Redesigning a nanobody against YoeB

The target is the bacterial endoribonuclease YoeB: MARTLQWDFDAWEDYLYWQSYDKKILKRINQLIKDIIRNPFDGIGKPEPLKKNLAGLWSRRIDDEHRIVYIIESDVIIILSCRGHYN

The starting binder is a nanobody, numbered sequentially along its chain: QLQLVESGGGLVQPGGSLRLSCEASGFTVEYTTMYWYRQAPGKQRELVAFINRGGSTFYADSVKGRFTISRDNAKNTVYLQMNSLRPEDTAIYYCAKFDRGGSLFNAYWGKGTPVTVSS

Folding the sequences together gives this model.
Amino acid sequence: MARTLQWDFDAWEDYLYWQSYDKKILKRINQLIKDIIRNPFDGIGKPEPLKKNLAGLWSRRIDDEHRIVYIIESDVIIILSCRGHYN
Amino acid sequence: QLQLVESGGGLVQPGGSLRLSCEASGFTVEYTTMYWYRQAPGKQRELVAFINRGGSTFYADSVKGRFTISRDNAKNTVYLQMNSLRPEDTAIYYCAKFDRGGSLFNAYWGKGTPVTVSS
């Protein structure tokens, strides 16, 4: 079933940051988003459900430092962040 | 200190209405994307609706046409107007915000307000 893809404004600012500062990371993010759309729970970037205060959210690894954090529901995927990490 | 306090839940018959409130302190709702989630017993939290900084809204398919998210910036409060309620809307309702302060992503949740839809 097809989901809409939505961007939190902060996540869109992260995306634009990478467009200006590191096109290799931008390409990685594009690959990850494409894979999230295809299969939100499995695939590249070591998808994992987050725990504790972040329970209900998901992440994938961009690199050692950065993650994509997203919401996945039956009808929508929302990108919340694609720069930085979490605890 | 950031706080989110939900209120307005209760027991209501199917077809009824409730208005939930989320009063925020420690930040300004006008400049923040604010989310409503719900969690039924034994299930994971699920997204219901959000309102972004620009005032645009999103609704999960399960609530479209029945629920309306809004905000009152003077009261620093977000609302969820719930109409045509169904038993499957029974859950604890939470408001939330997310941000990335510096390099760390964080989530802030209220304590929740319970809604029971039952005849």

All structures and outcomes described here are predictions from a structural model, plausible but not checked by measurement.

In round 1, the change R100K in the binder's CDR3 loop yields a predicted binder equivalent to the starting design. R100 forms a salt bridge with target D14 and a hydrogen bond to the backbone of target R83, but it also lies against that residue's positive charge. Lysine keeps both bonds, avoids the close approach of like charges and adds a hydrogen bond to target S81. Elsewhere, binder R53 loses its salt bridge with target D10, which may cancel the local gain. The starting design remains the running best.

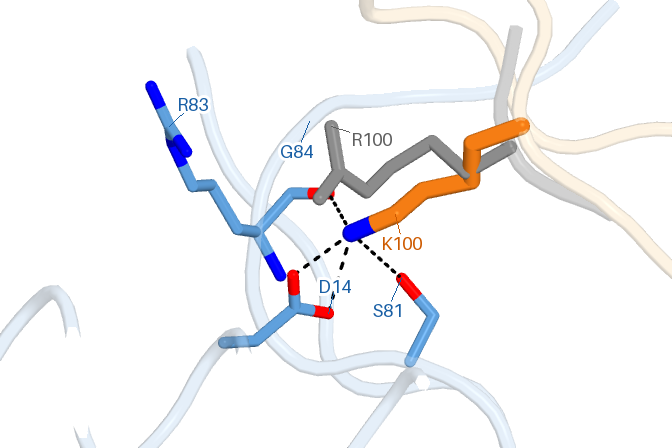
R100K beside target D14, S81, R83 and G84, with the old side chain in gray, the new one in orange and target residues in blue. In every panel, a dashed line is a polar contact in that particular model; the text counts only contacts that most of the models share.

Round 2 tries R100Y at the same position, and predicted binding goes down. Tyrosine rests against target D14, but it has no charge with which to form the salt bridge, and the hydrogen bond to the target R83 backbone also disappears. Together with the lysine result, this suggests that a positive charge matters more here than bulk. The change is dropped.

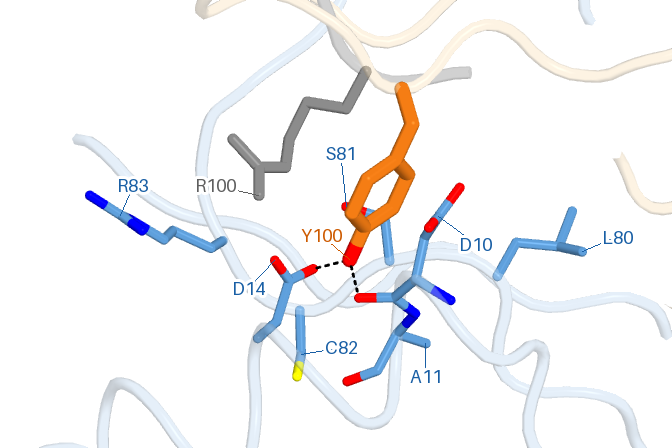
R100Y with target D10, D14, S81 and R83 among the surrounding residues.

In round 3, Y35M in CDR1 is predicted to hinder binding. Y35 hydrogen-bonds to target D8 and touches target I71, whereas methionine does neither and meets target L80 instead. The binder also settles differently, with its framework residue L47 leaving target E73 for I71. The cost may therefore come from the wider rearrangement as much as from the missing hydroxyl group. Y35 stays.

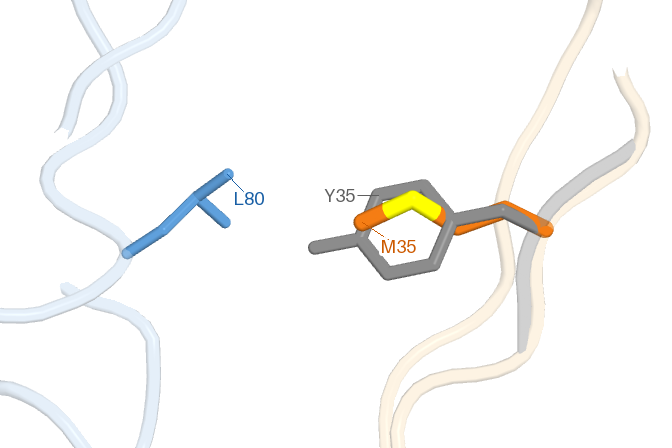
Y35M near target L80, with the old binder laid onto the new pose.

Round 4 combines S103L, F105L and A107G in CDR3, yielding a binder computed to be on a par with the running best. L103 adds a contact with target R83. At binder position 105, leucine still reaches target L54 and V69 but gives up the ring's contacts with target L57, L80 and S81. Both positions keep their backbone hydrogen bonds with target H85, while G107 loses the bond that the alanine backbone makes to target N53. Gains and losses may balance, but a combined round cannot show what each change contributes. None is kept.

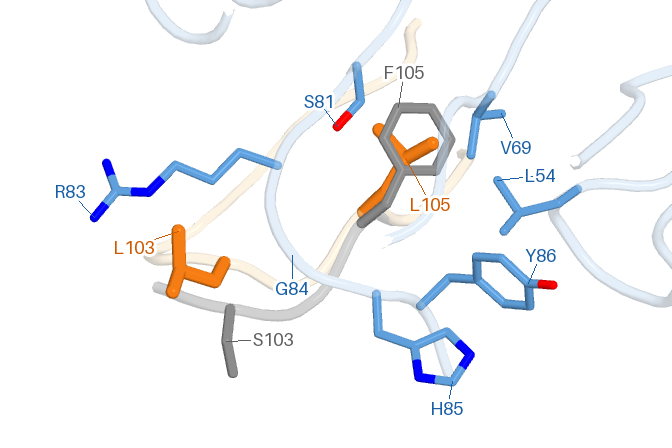
F105L and S103L among target L54, V69, S81, R83 and H85.

Round 5 makes the change F58S in CDR2, and predicted binding stays put. F58 lies against target Q6 and V76, while the much smaller serine only grazes Q6. Since removing the ring has so little effect, its contacts probably contribute little: a residue can sit in an interface without holding it together. The running best is unchanged.

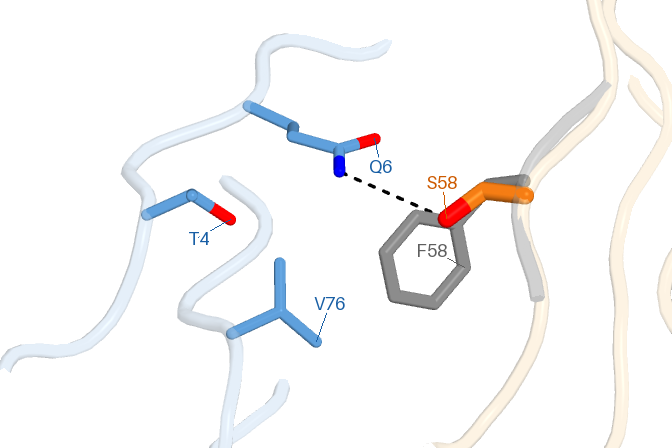
F58S beside target T4, Q6 and V76.

In round 6, R53N in CDR2, together with F105K and A107Y in CDR3, is predicted to hinder binding severely. The model cannot place this binder on the target with confidence, so only the old contacts can be interpreted. Binder R53 meets target F9 and D10, A107 bonds to target N53, and F105 occupies a largely hydrophobic pocket lined by target L54, L57, V69, L80 and S81. Burying a lysine charge there is a plausible cause, although the other changes may share the blame. The set is discarded.

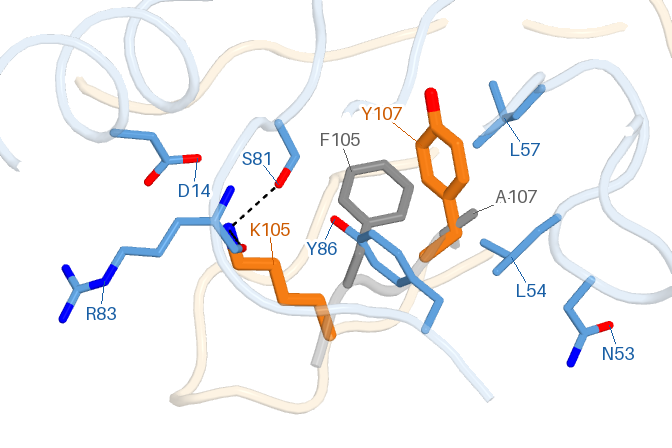
F105K and A107Y with target N53, L54, L57 and S81 among the residues drawn.

In round 7, F105I, applied alone, yields a looser predicted binder. Isoleucine is hydrophobic and preserves the backbone pairing with target H85, as well as contact with target L54, V69 and L80. It falls short of target L57 and S81, however, and binder Y35 loses its bond to target D8. The pocket appears to ask for size and shape as well as hydrophobicity. F105 is retained.

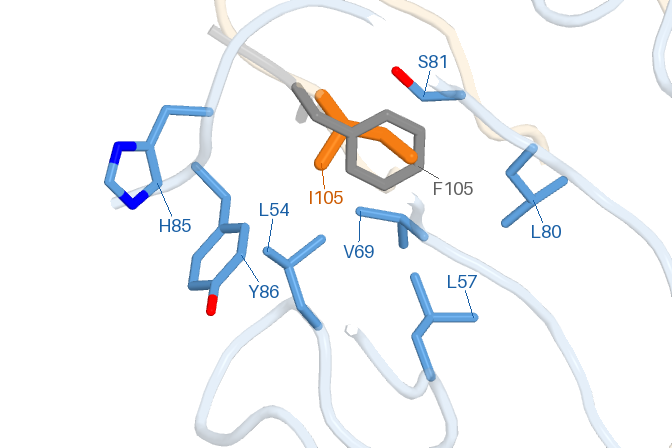
F105I among target L54, L57, V69, L80, S81 and H85.

Round 8 returns to CDR2 with F58Y, and predicted binding goes up. The ring leaves target Q6, stays against V76 and now meets E73 and D75, with a new hydrogen bond to D75. Binder framework residue K64 also forms a salt bridge with that aspartate, and binder E46 no longer sits close to the like charge of target E73. These gains apparently outweigh the loss of hydrogen bonds from binder Y35 to target D8 and from binder L47 to target E73. Serine has a hydroxyl group too, so the likely advantage of tyrosine is that it carries one far enough to find a partner. F58Y enters the running best.

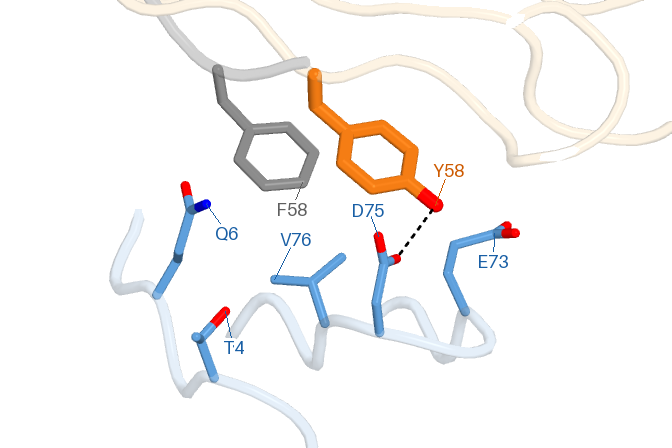
F58Y beside target Q6, E73, D75 and V76.

In round 9, G54I in CDR2 is expected to help binding. Glycine, with no side chain, scarcely reaches F9 on a target helix. Isoleucine sits against that ring, joining binder N52 and R53 around it. No other contacts change, so covering more of this hydrophobic surface is the simplest explanation. G54I is carried forward with F58Y.

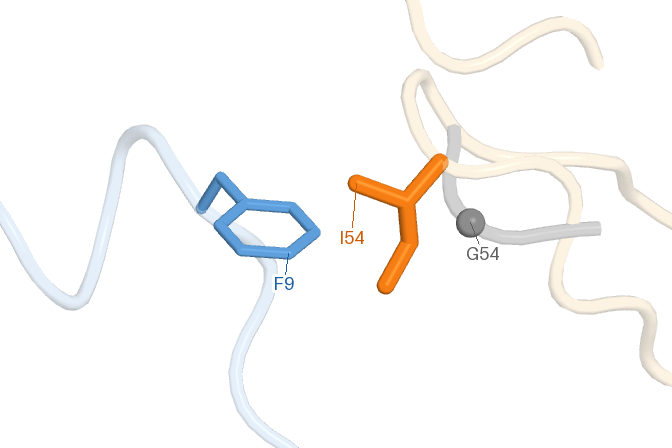
G54I next to target F9.

In round 10, L104T in CDR3 yields a binder modelled as equivalent to the running best. Leucine touches target H85 and Y86, whereas the smaller, more polar threonine keeps only Y86. The side-chain contact with H85 thus seems dispensable. The change is not adopted.

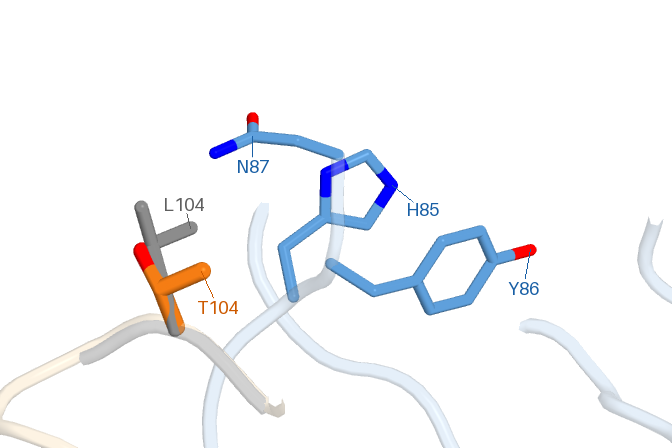
L104T beside target H85, Y86 and N87.

Round 11 tests F105L by itself, and computed binding goes down. The backbone bond with target H85 survives, but within the pocket leucine retains only target V69. A new contact between binder A107 and target N53 evidently does not compensate. The same change was part of a neutral combination in round 4, where its companions or the earlier background may have masked its cost. The running best keeps F105.

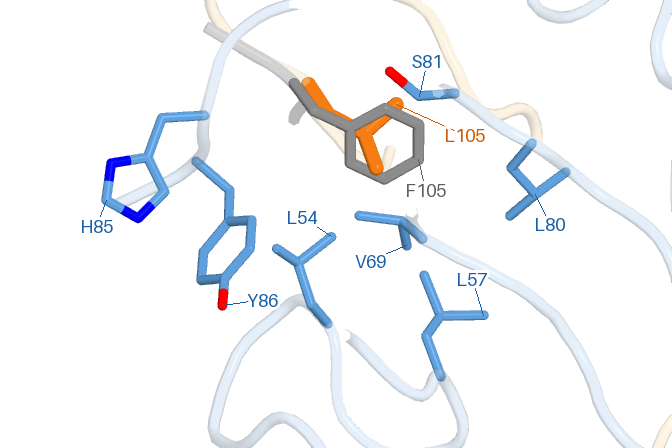
F105L among target L54, L57, V69, L80, S81 and H85.

In round 12, the CDR3 changes F98Y, R100K and S103L together help predicted binding. Y98 lies against target L57 and L80, as phenylalanine does. K100 keeps the salt bridge with target D14, gains hydrogen bonds to target S81 and the R83 backbone, and escapes arginine's close approach to the R83 charge. L103 preserves the backbone pairing with target H85 while adding contact with target R83 and G84. Binder R45 also gains a hydrogen bond to the backbone of target A55. R100K was neutral alone in the starting design, and neither of the others has been isolated, so the credit belongs to the set. All three join the running best.

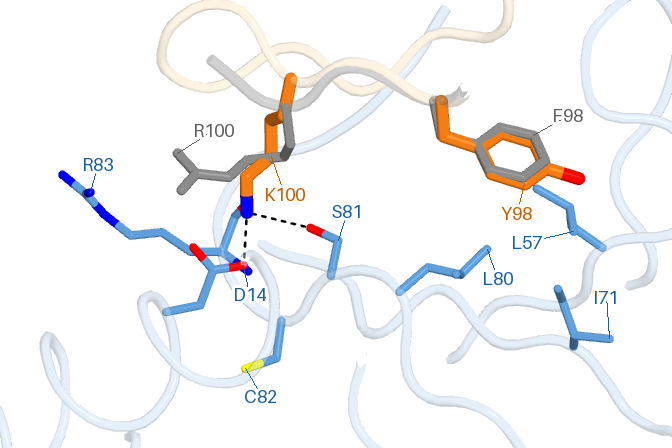
R100K and F98Y with target D14, L57, L80, S81 and R83.

In round 13, F105V yields a much looser predicted binder. Valine keeps the backbone bond with target H85 and touches target V69, but loses the rest of the pocket. Nearby, binder L103 loses contact with target G84, and binder N106 its hydrogen bond to target N53. Valine is smaller than leucine or isoleucine, so it probably leaves more of the pocket empty and gives the surrounding loop less support. The change is rejected.

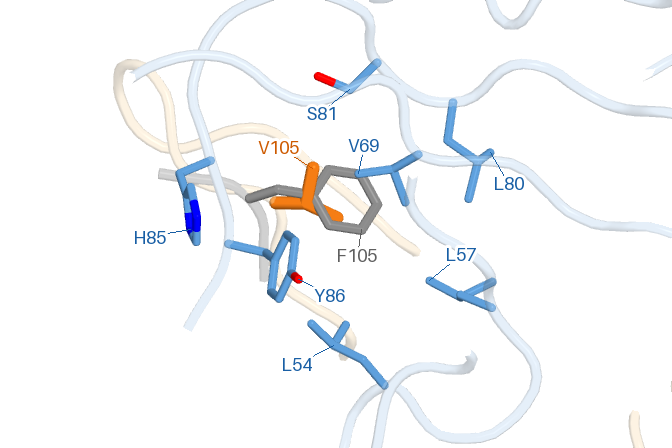
F105V among target L54, L57, V69, L80, S81 and H85.

Round 14 brings L103D, N106R and A107G into CDR3, and predicted binding falls. D103 holds the backbone pairing with target H85 but loses leucine's contacts with target R83 and G84. R106 merely brushes target L54, and neither it nor G107 retains the old hydrogen bond to target N53. In the binder framework, W109 loses a hydrogen bond to that same asparagine, and R45 loses its bond to target A55. The losses are spread out and cannot be assigned to a single change. The running best stands.

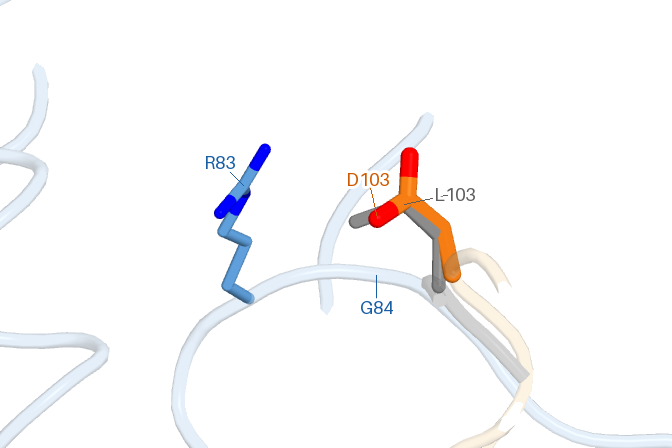
L103D beside target R83 and G84.

In round 15, L104E in CDR3 is predicted to be binding-neutral. Leucine rests on target Y86, while glutamate makes only glancing contact with target H85, Y86 and N87. Binder N106 also loses its bond to target N53. With both threonine and glutamate tolerated, the side chain at binder position 104 appears to matter little. L104 stays.

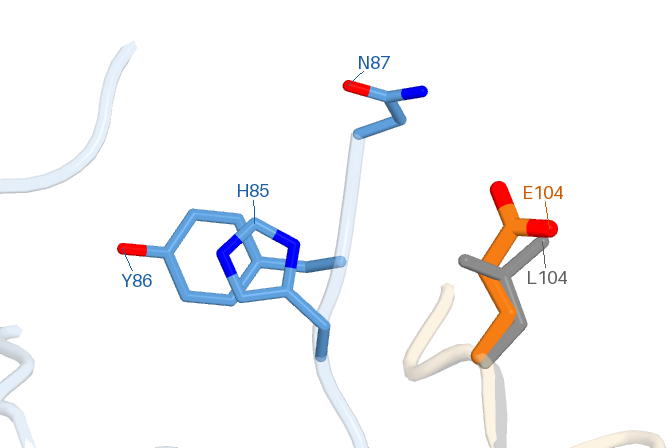
L104E beside target H85, Y86 and N87.

In round 16, A107G alone yields a binder expected to match the running best. Alanine touches target N53 and bonds to it through the backbone, whereas glycine only skims target N53 and L54. Hydrogen bonds from binder R45, N106 and W109 are lost as in round 14, perhaps offset by new contacts of binder Y98 with target L54 and binder W109 with target N53. Since these shifts are tolerated here, the decline in round 14 more likely involves L103D, N106R or their combination with glycine. The change is not kept.

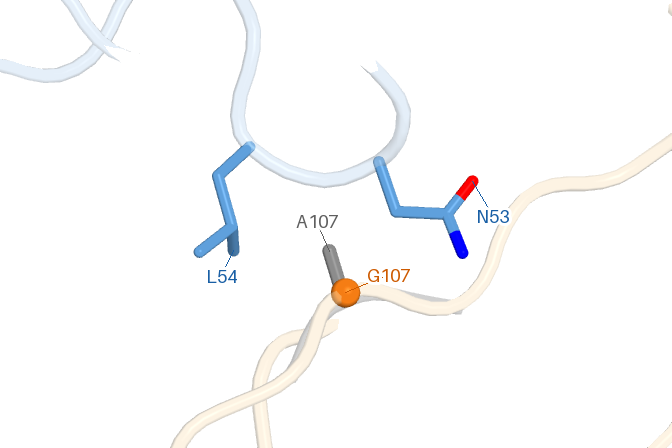
A107G beside target N53 and L54.

The overall best design is the one from round 12, carrying G54I, F58Y, F98Y, R100K and S103L. It is predicted to bind far better than the starting nanobody, and its interface is modelled with confidence.

Its sequence is: QLQLVESGGGLVQPGGSLRLSCEASGFTVEYTTMYWYRQAPGKQRELVAFINRIGSTYYADSVKGRFTISRDNAKNTVYLQMNSLRPEDTAIYYCAKYDKGGLLFNAYWGKGTPVTVSS

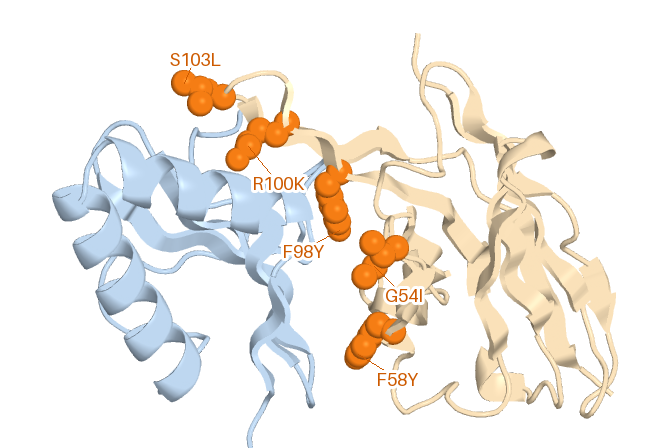
The whole final complex, with the target in pale blue, the binder in pale orange and the side chains that differ from the start as orange spheres.

Against YoeB, the predictions favor above all a phenylalanine at binder position 105, filling the pocket of target L54, L57, V69, L80 and S81 while its backbone pairs with target H85. They also favor a positive charge at binder position 100, facing target D14. The best combination found has lysine there, tyrosine at 98 against target L57 and L80, and leucine at 103 against target R83 and G84. In CDR2, the preferred residues are a hydrophobic isoleucine at 54 to cover target F9 and a tyrosine at 58 to hydrogen-bond with target D75.

The predictions disfavor smaller aliphatic side chains at binder position 105, especially valine, and probably a charge there as well. They also argue against tyrosine at 100, methionine at 35, and the combination of L103D, N106R and A107G. Binder position 104 tolerates polar or acidic side chains and position 107 tolerates glycine, although neither offers a predicted gain in binding.